Side-chain changes in a minibinder against an ArsR family transcriptional regulator

The binder covers a largely helical surface on an ArsR family transcriptional regulator from the TACK group. Segments near the two ends of the target chain meet there to form a leucine-rich patch bordered by charged and polar side chains. All structures here are computed, and every statement about binding is a prediction drawn from a modelled interface, not a measurement.

Target sequence: MDLEDILSSSCRRKIIKYLAENGPTNIMQLILGIRGKYPQTNAELQILQKEDIILDQHTGRMRIIRLNKENPNTNLVLQALKLLNSGKNKNKLQK

Starting binder sequence, 92 residues: DKAERALKDVRREFIEAADAGPAGHERFVLLSLRLMSILQRNPITDKHLQMVEDMIAELRPKVAGVPQLRPAADLLESLFKGPKAAIEAARN

Predicted starting complex, target first:
Amino acid sequence: MDLEDILSSSCRRKIIKYLAENGPTNIMQLILGIRGKYPQTNAELQILQKEDIILDQHTGRMRIIRLNKENPNTNLVLQALKLLNSGKNKNKLQK
Amino acid sequence: DKAERALKDVRREFIEAADAGPAGHERFVLLSLRLMSILQRNPITDKHLQMVEDMIAELRPKVAGVPQLRPAADLLESLFKGPKAAIEAARN
């Protein structure tokens, strides 16, 4: 998957943004934080893990999601996403 | 052939995004990621690196007149700097 395509999903953008702002997060807190649904969020997490953007750690009952900061591509995607969020909010400046 | 064609296509799209003024911001940002994917997936030669440098130099004056594009242009230059250095060091 191209890096541009990683940011083609609003769910993936929300997941990445949430993890960037909150750090390592359990799966239920992540789903609540992005107001998502488990099946869609889980499917998107599998994609992000396959692309090496996140780490999905299962330890007993706990499932902790974090950004993979060791992958340079994670930083590229994060930098781009920050700018996309700034441009996205221009149309809502008048709220 | 494939990398050169992809770089020529992305150059054209960057120019179109810059010419769109502030409305081209999101496209410019996403094109920077597309460029990185091209550089990562292909065997990159010095010619390819020169094509990207020429494109960035061409875009610089266009972006200078559109303050809203400055952060996206800064991103493009920042993203390219790392891969360029790594490729040049490895491809002697």

In the starting model, binder helix 2 lays V29, L30, L33 and M36 across target L3, L7, L76, A80, L83 and L84. Binder E26, R34 and R41 form salt bridges with target R13, E4 and D2, respectively, while binder H25, S37 and Q40 supply hydrogen bonds. Helix 4 adds P71 and L75 beside target L83. Each round alters the parent sequence, meaning the best design so far, and is compared with it.

Round 1. L30->F gives a large predicted loss. The phenylalanine on helix 2 touches target E4, L7 and L84 as the leucine does, but the salt bridge from binder E26 to target R13 disappears. The ring may fit only by disturbing this neighbouring charge pair.

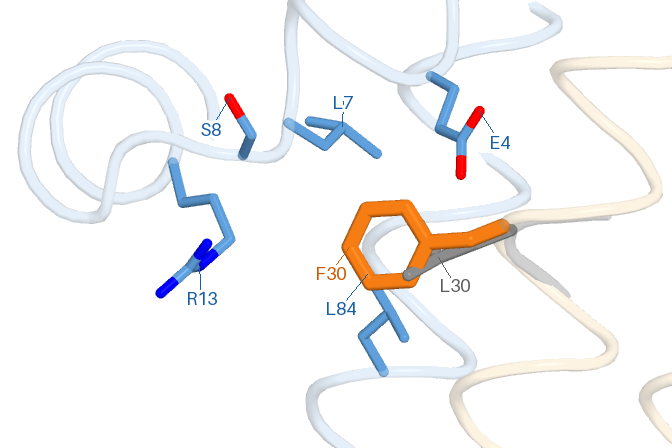
L30->F beside target E4, L7, R13 and L84, with the old side chain in gray, the new one in orange and target residues in blue. Only one of the repeated predictions is pictured each time, with dashes for its possible hydrogen bonds; some don't hold up in repeat predictions, and the text doesn't count them.

Round 2. L30->I also produces a large predicted loss. Isoleucine keeps contact with target E4 but not L7 or L84, and binder E26 again loses its salt bridge. Since the two side chains are equal in size, the position of the branch probably matters.

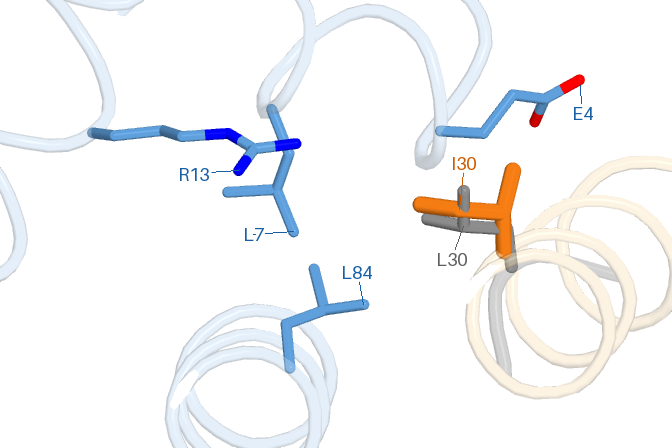
L30->I with target E4, L7, R13 and L84.

Round 3. With A72->L, the predicted loss is large. The alanine on helix 4 only grazes target L83, whereas leucine rests against it, and binder L75 loses contact with target A80. Extra bulk here may prop the helix away from its original seat.

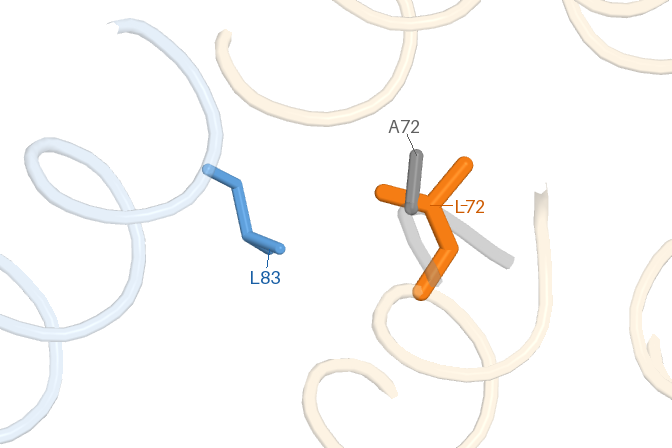
A72->L with target L83.

Round 4. R34->G leads to a predicted loss. The arginine on helix 2 lies along target E4 and pairs with its charge, while glycine offers only a backbone hydrogen bond to it. That is probably a poor exchange, and glycine also tends to destabilize helices.

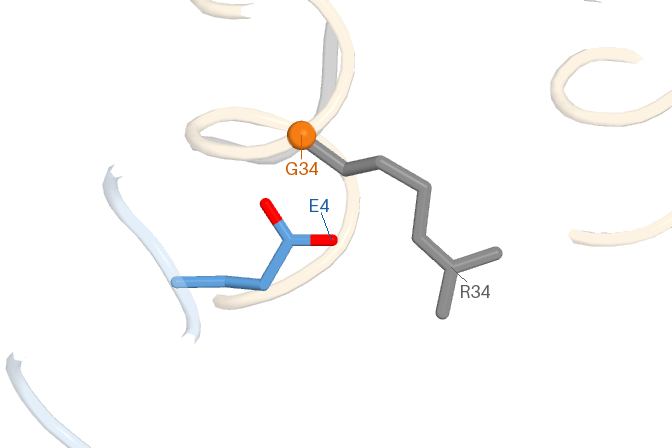
R34->G with target E4.

Round 5. P71->E leaves predicted binding about the same. The proline on helix 4 sits against target L83, which the glutamate scarcely reaches, so this contact appears dispensable. The change is not kept.

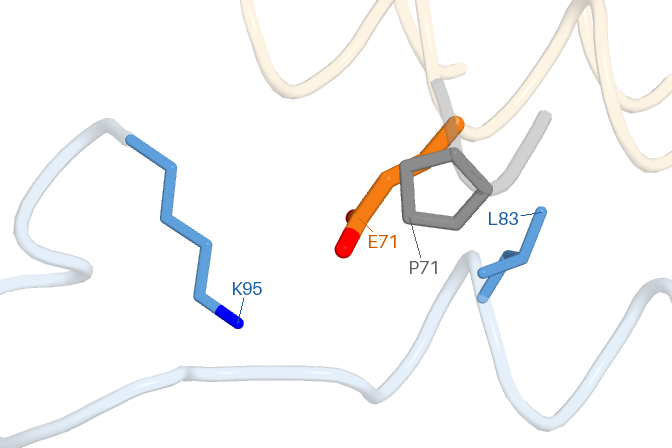
P71->E with target L83 and K95.

Round 6. E26->K + L30->V + S37->P + A72->G results in a large predicted loss. The binder cannot be placed reliably, so its new contacts are unknown. Lysine reverses the charge facing target R13, valine shortens the side chain over target L7 and L84, and proline interrupts helix 2 beside target D2 and L3, while glycine may loosen helix 4. Any of these could contribute.

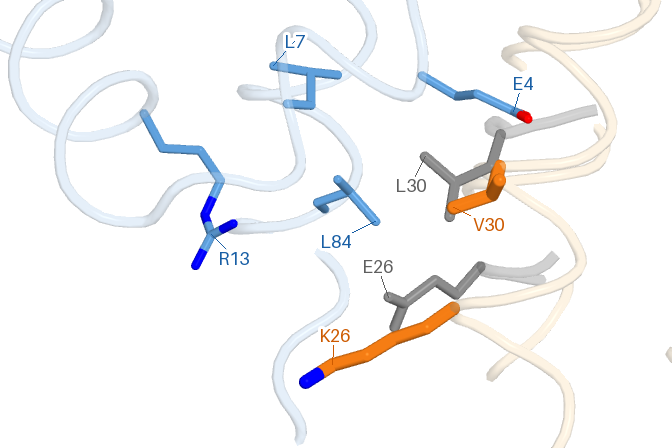
L30->V + E26->K with target E4, L7, R13 and L84.

Round 7. L30->W brings a large predicted loss. Tryptophan still meets target E4, L7 and L84, but binder E26 separates from target R13, and binder L33 from target L7 and L76. All three single replacements of L30 break the same salt bridge, suggesting that leucine's shape lets its neighbours sit properly.

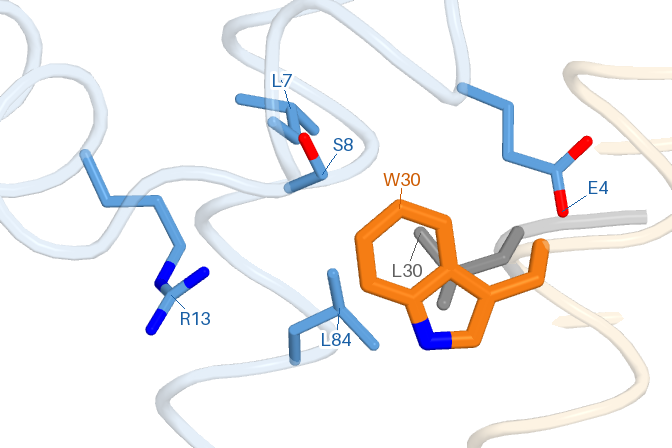
L30->W with target E4, L7, R13 and L84.

Round 8. H25->F yields a predicted gain. On helix 2, a hydrogen bond to the backbone of target L83 gives way to packing against that residue, and binder L79 picks up a contact with target Q79. A nonpolar ring seems to suit this edge of the leucine patch better than a polar one. F25 enters the parent sequence.

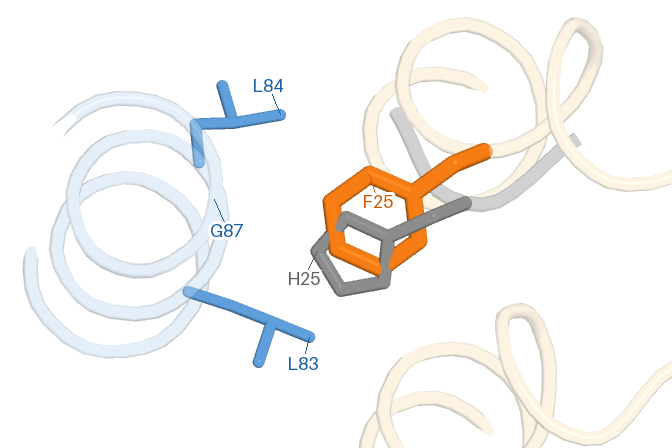
H25->F with target L83, L84 and G87.

Round 9. A72->S + L75->V + S78->Q + L79->M, all on helix 4, makes no appreciable difference to predicted binding. Binder positions 72 and 78 remain marginal to the interface. V75 retains target L83 but gives up Q79 and A80, while binder M79 keeps the leucine's contacts with target L76 and Q79. Elsewhere, binder F25 gains target G87 and binder L30 loses target L7. Opposing effects may cancel, and the parent sequence stands.

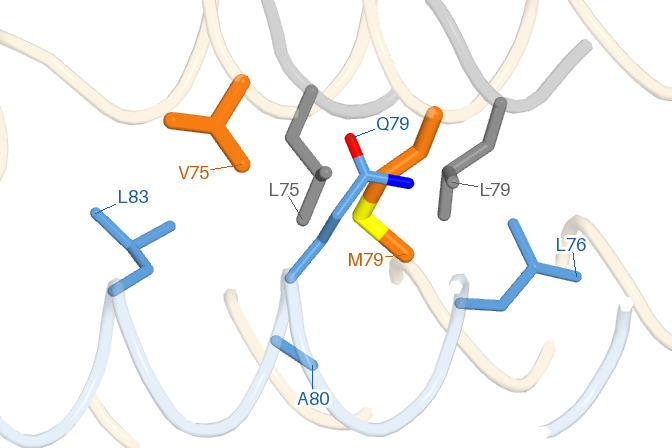
L75->V + L79->M with target L76, Q79, A80 and L83.

Round 10. E26->L causes a large predicted loss. Leucine preserves the packing against target L84 but cannot form the salt bridge with target R13. This points more directly than the changes at binder position 30 to the importance of that charge pair.

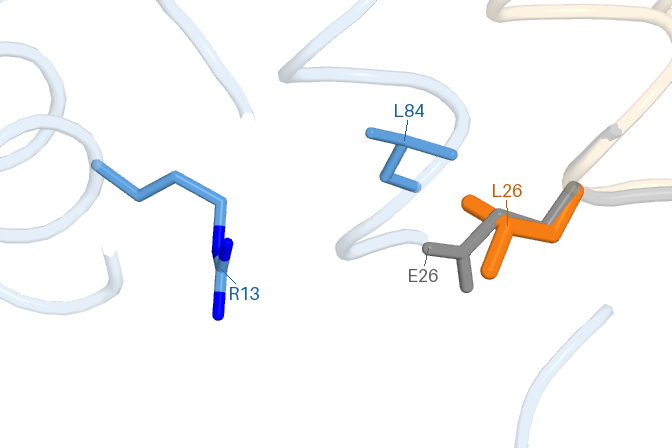
E26->L with target R13 and L84.

Round 11. For Q40->L, the outcome is a predicted loss. The glutamine on helix 2 hydrogen-bonds to target N73, whereas leucine only brushes N73 and L76. Binder L79 also comes away from target L76 and Q79. This rim position appears to need a polar partner for the asparagine.

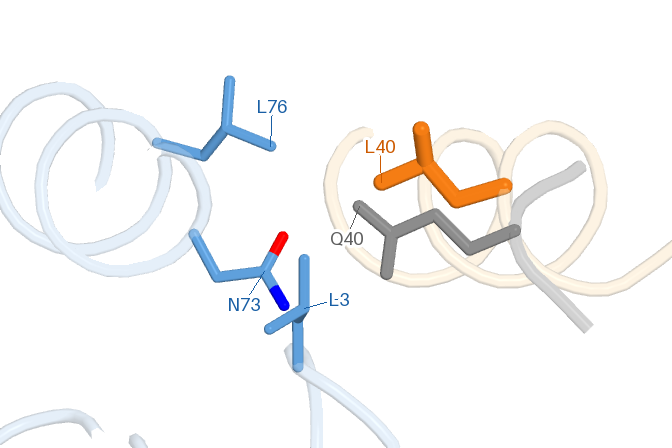
Q40->L with target L3, N73 and L76.

Round 12. L79->M, now made alone, gives a predicted gain. Methionine stays against target L76 but drops target Q79, and binder F25 gains target G87. The flexible side chain may let the binder settle more favorably, although the contacts do not clearly explain the result. The other changes in round 9 presumably masked this benefit. M79 is carried forward with F25.

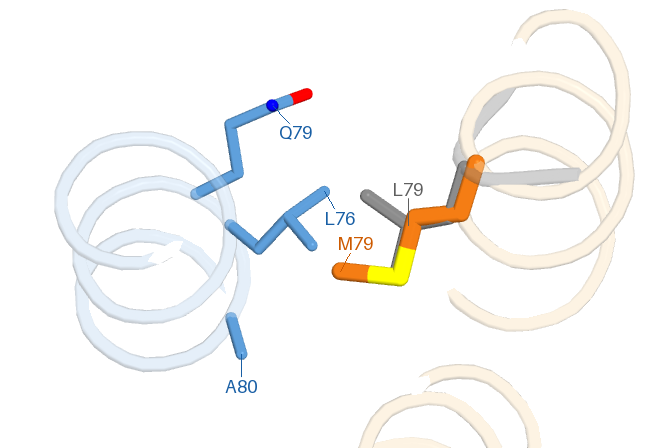
L79->M with target L76, Q79 and A80.

Round 13. L30->F + R34->K + R41->A + L75->I incurs a large predicted loss. K34 touches target E4 without a salt bridge, and A41 forfeits both the bridge to target D2 and a hydrogen bond to the backbone of target M1. F30 contacts target E4, L7 and L84, with the E26 bridge broken as in round 1. I75 keeps only target L83, which binder P71 loses, while binder M79 gains target A80. Losing all three salt bridges is a plausible cause, but the share of each change is unresolved.

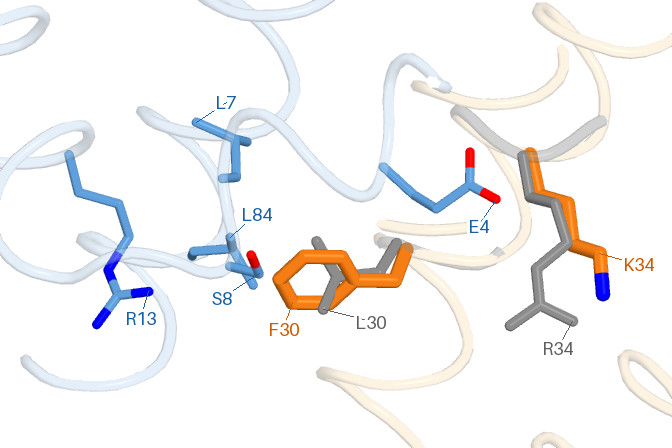
L30->F + R34->K with target E4, L7, R13 and L84.

Round 14. P67->E is essentially neutral in the prediction. Neither side chain at this helix 4 position makes a lasting contact with the target, and the parent sequence is retained.

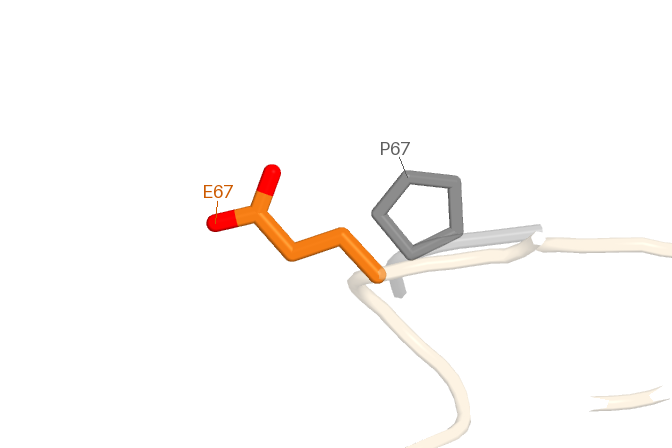
P67->E, with no target residue near enough to be drawn.

Round 15. L33->T carries a large predicted loss. From the middle of helix 2, leucine reaches target L3, E4, L7, L76 and A80. Threonine packs only against L3 and hydrogen-bonds to the E4 backbone, and binder P71 loses target L83. The small polar side chain probably leaves the hydrophobic centre underfilled.

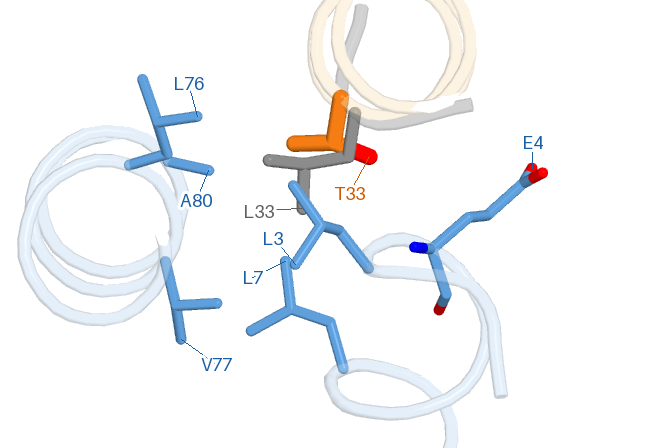
L33->T with target L3, E4, L7, L76 and A80.

Round 16. After F25->Y + L31->F + L33->F + S37->V, the model shows a large predicted loss. No dependable arrangement of the complex emerges. Phenylalanine may crowd the central site of binder L33, and valine lacks the hydroxyl that S37 can offer the backbone of target L3. The changes at binder F25, beside target L83 and G87, and at binder L31, outside the interface, cannot be excluded as causes.

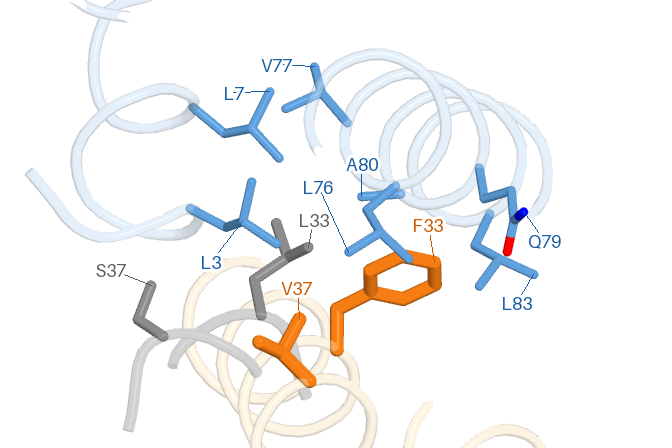
L33->F + S37->V with target L3, L7, L76, A80 and L83.

Round 17. P67->E + Q68->L + P71->E + P83->Q produces a predicted gain. Helix 4 now engages target K90: binder L68 packs against it where glutamine had no stable contact, and E71 forms a salt bridge with it in place of proline's contact with target L83. Binder E67 only skims K90, binder Q83 stays clear of the target, and binder L75 loses target A80. Lysine has a nonpolar stem and a charged tip, so leucine and glutamate may complement it together. P71->E and P67->E are each neutral alone in earlier parents, and no single change can be credited. All four join the parent sequence.

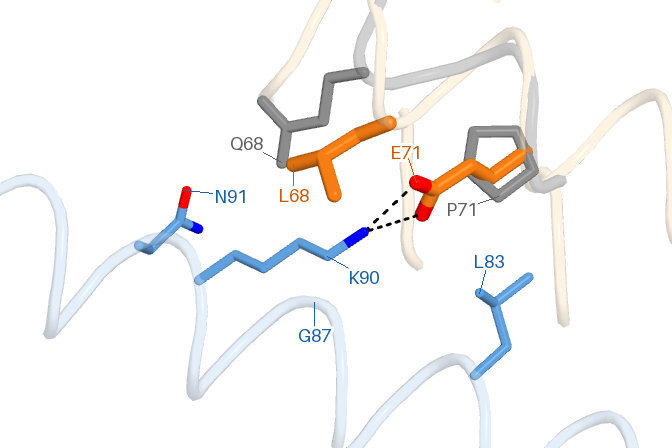
Q68->L + P71->E with target L83, G87, K90 and N91.

Round 18. R34->Y + S37->Y + Q40->L + A72->D ends in a large predicted loss. The modelled placement is too uncertain to assign contacts. The changes replace the polar partners of target E4, the L3 backbone and N73, and put a charge near target L83. Q40->L is already unfavorable alone, but the others may add to the effect.

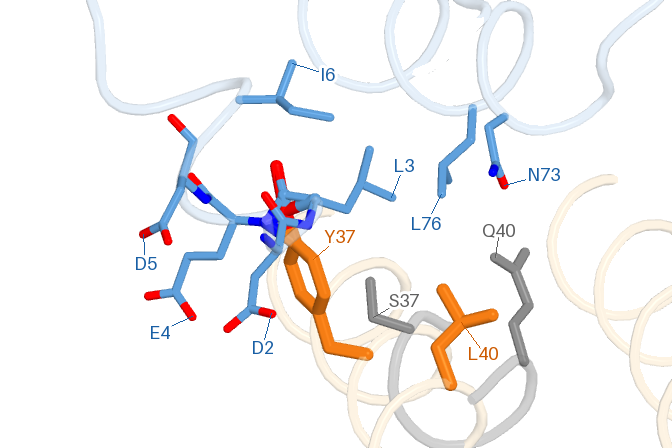
S37->Y + Q40->L with target D2, L3, E4, N73 and L76.

Round 19. V29->I leaves the prediction roughly level. Both side chains contact target A80, L83 and L84 from helix 2, although binder F25 loses target L84 in the variant. The extra carbon seems to be tolerated without benefit, and valine stays.

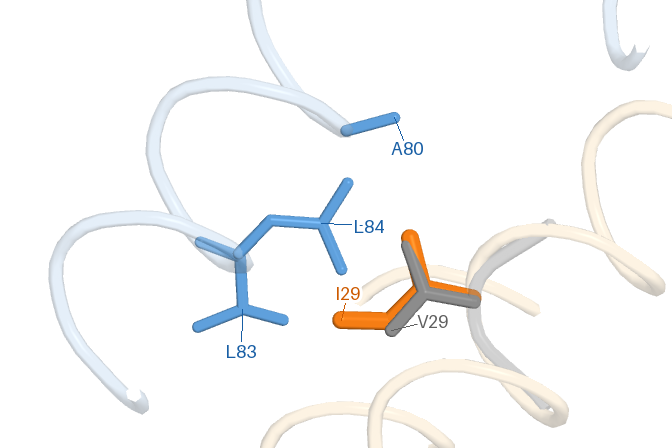
V29->I with target A80, L83 and L84.

The best design is that of round 17, which carries H25->F + P67->E + Q68->L + P71->E + L79->M + P83->Q. It shows a large predicted gain over the start, and its interface is modelled with confidence.

Final binder sequence: DKAERALKDVRREFIEAADAGPAGFERFVLLSLRLMSILQRNPITDKHLQMVEDMIAELRPKVAGVELLREAADLLESMFKGQKAAIEAARN

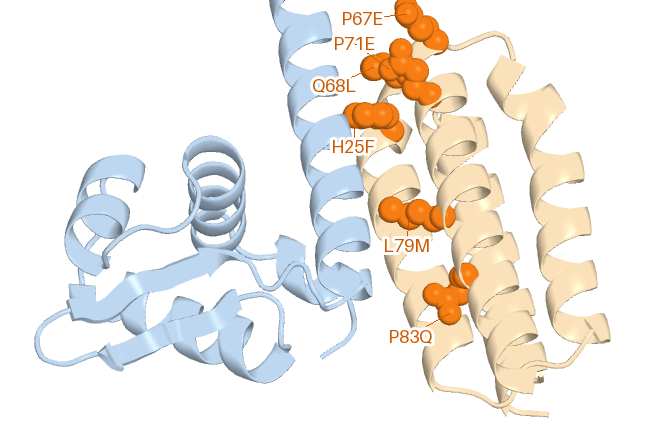
The whole final complex, with the target in pale blue, the binder in pale orange and side chains that differ from the start as orange spheres.

Against this target, the predictions favor a closely fitted aliphatic centre on binder helix 2, with leucine at positions 30 and 33 and valine or isoleucine at 29. Around it they favor matched polar partners: binder E26 for target R13, R34 for target E4 and Q40 for target N73. Binder S37 and R41 hold the start of the target chain, and M36 covers target L76, though none is tested alone. The predicted gains lie at the edges, with phenylalanine at binder position 25 against target L83, methionine at 79 against target L76, and a helix 4 combination that sets L68 and E71 against target K90. The predictions disfavor aromatic or beta-branched residues at binder position 30, a small polar residue at 33, leucine's bulk at 72, and changes that remove the surrounding salt bridges or the hydrogen bond to target N73.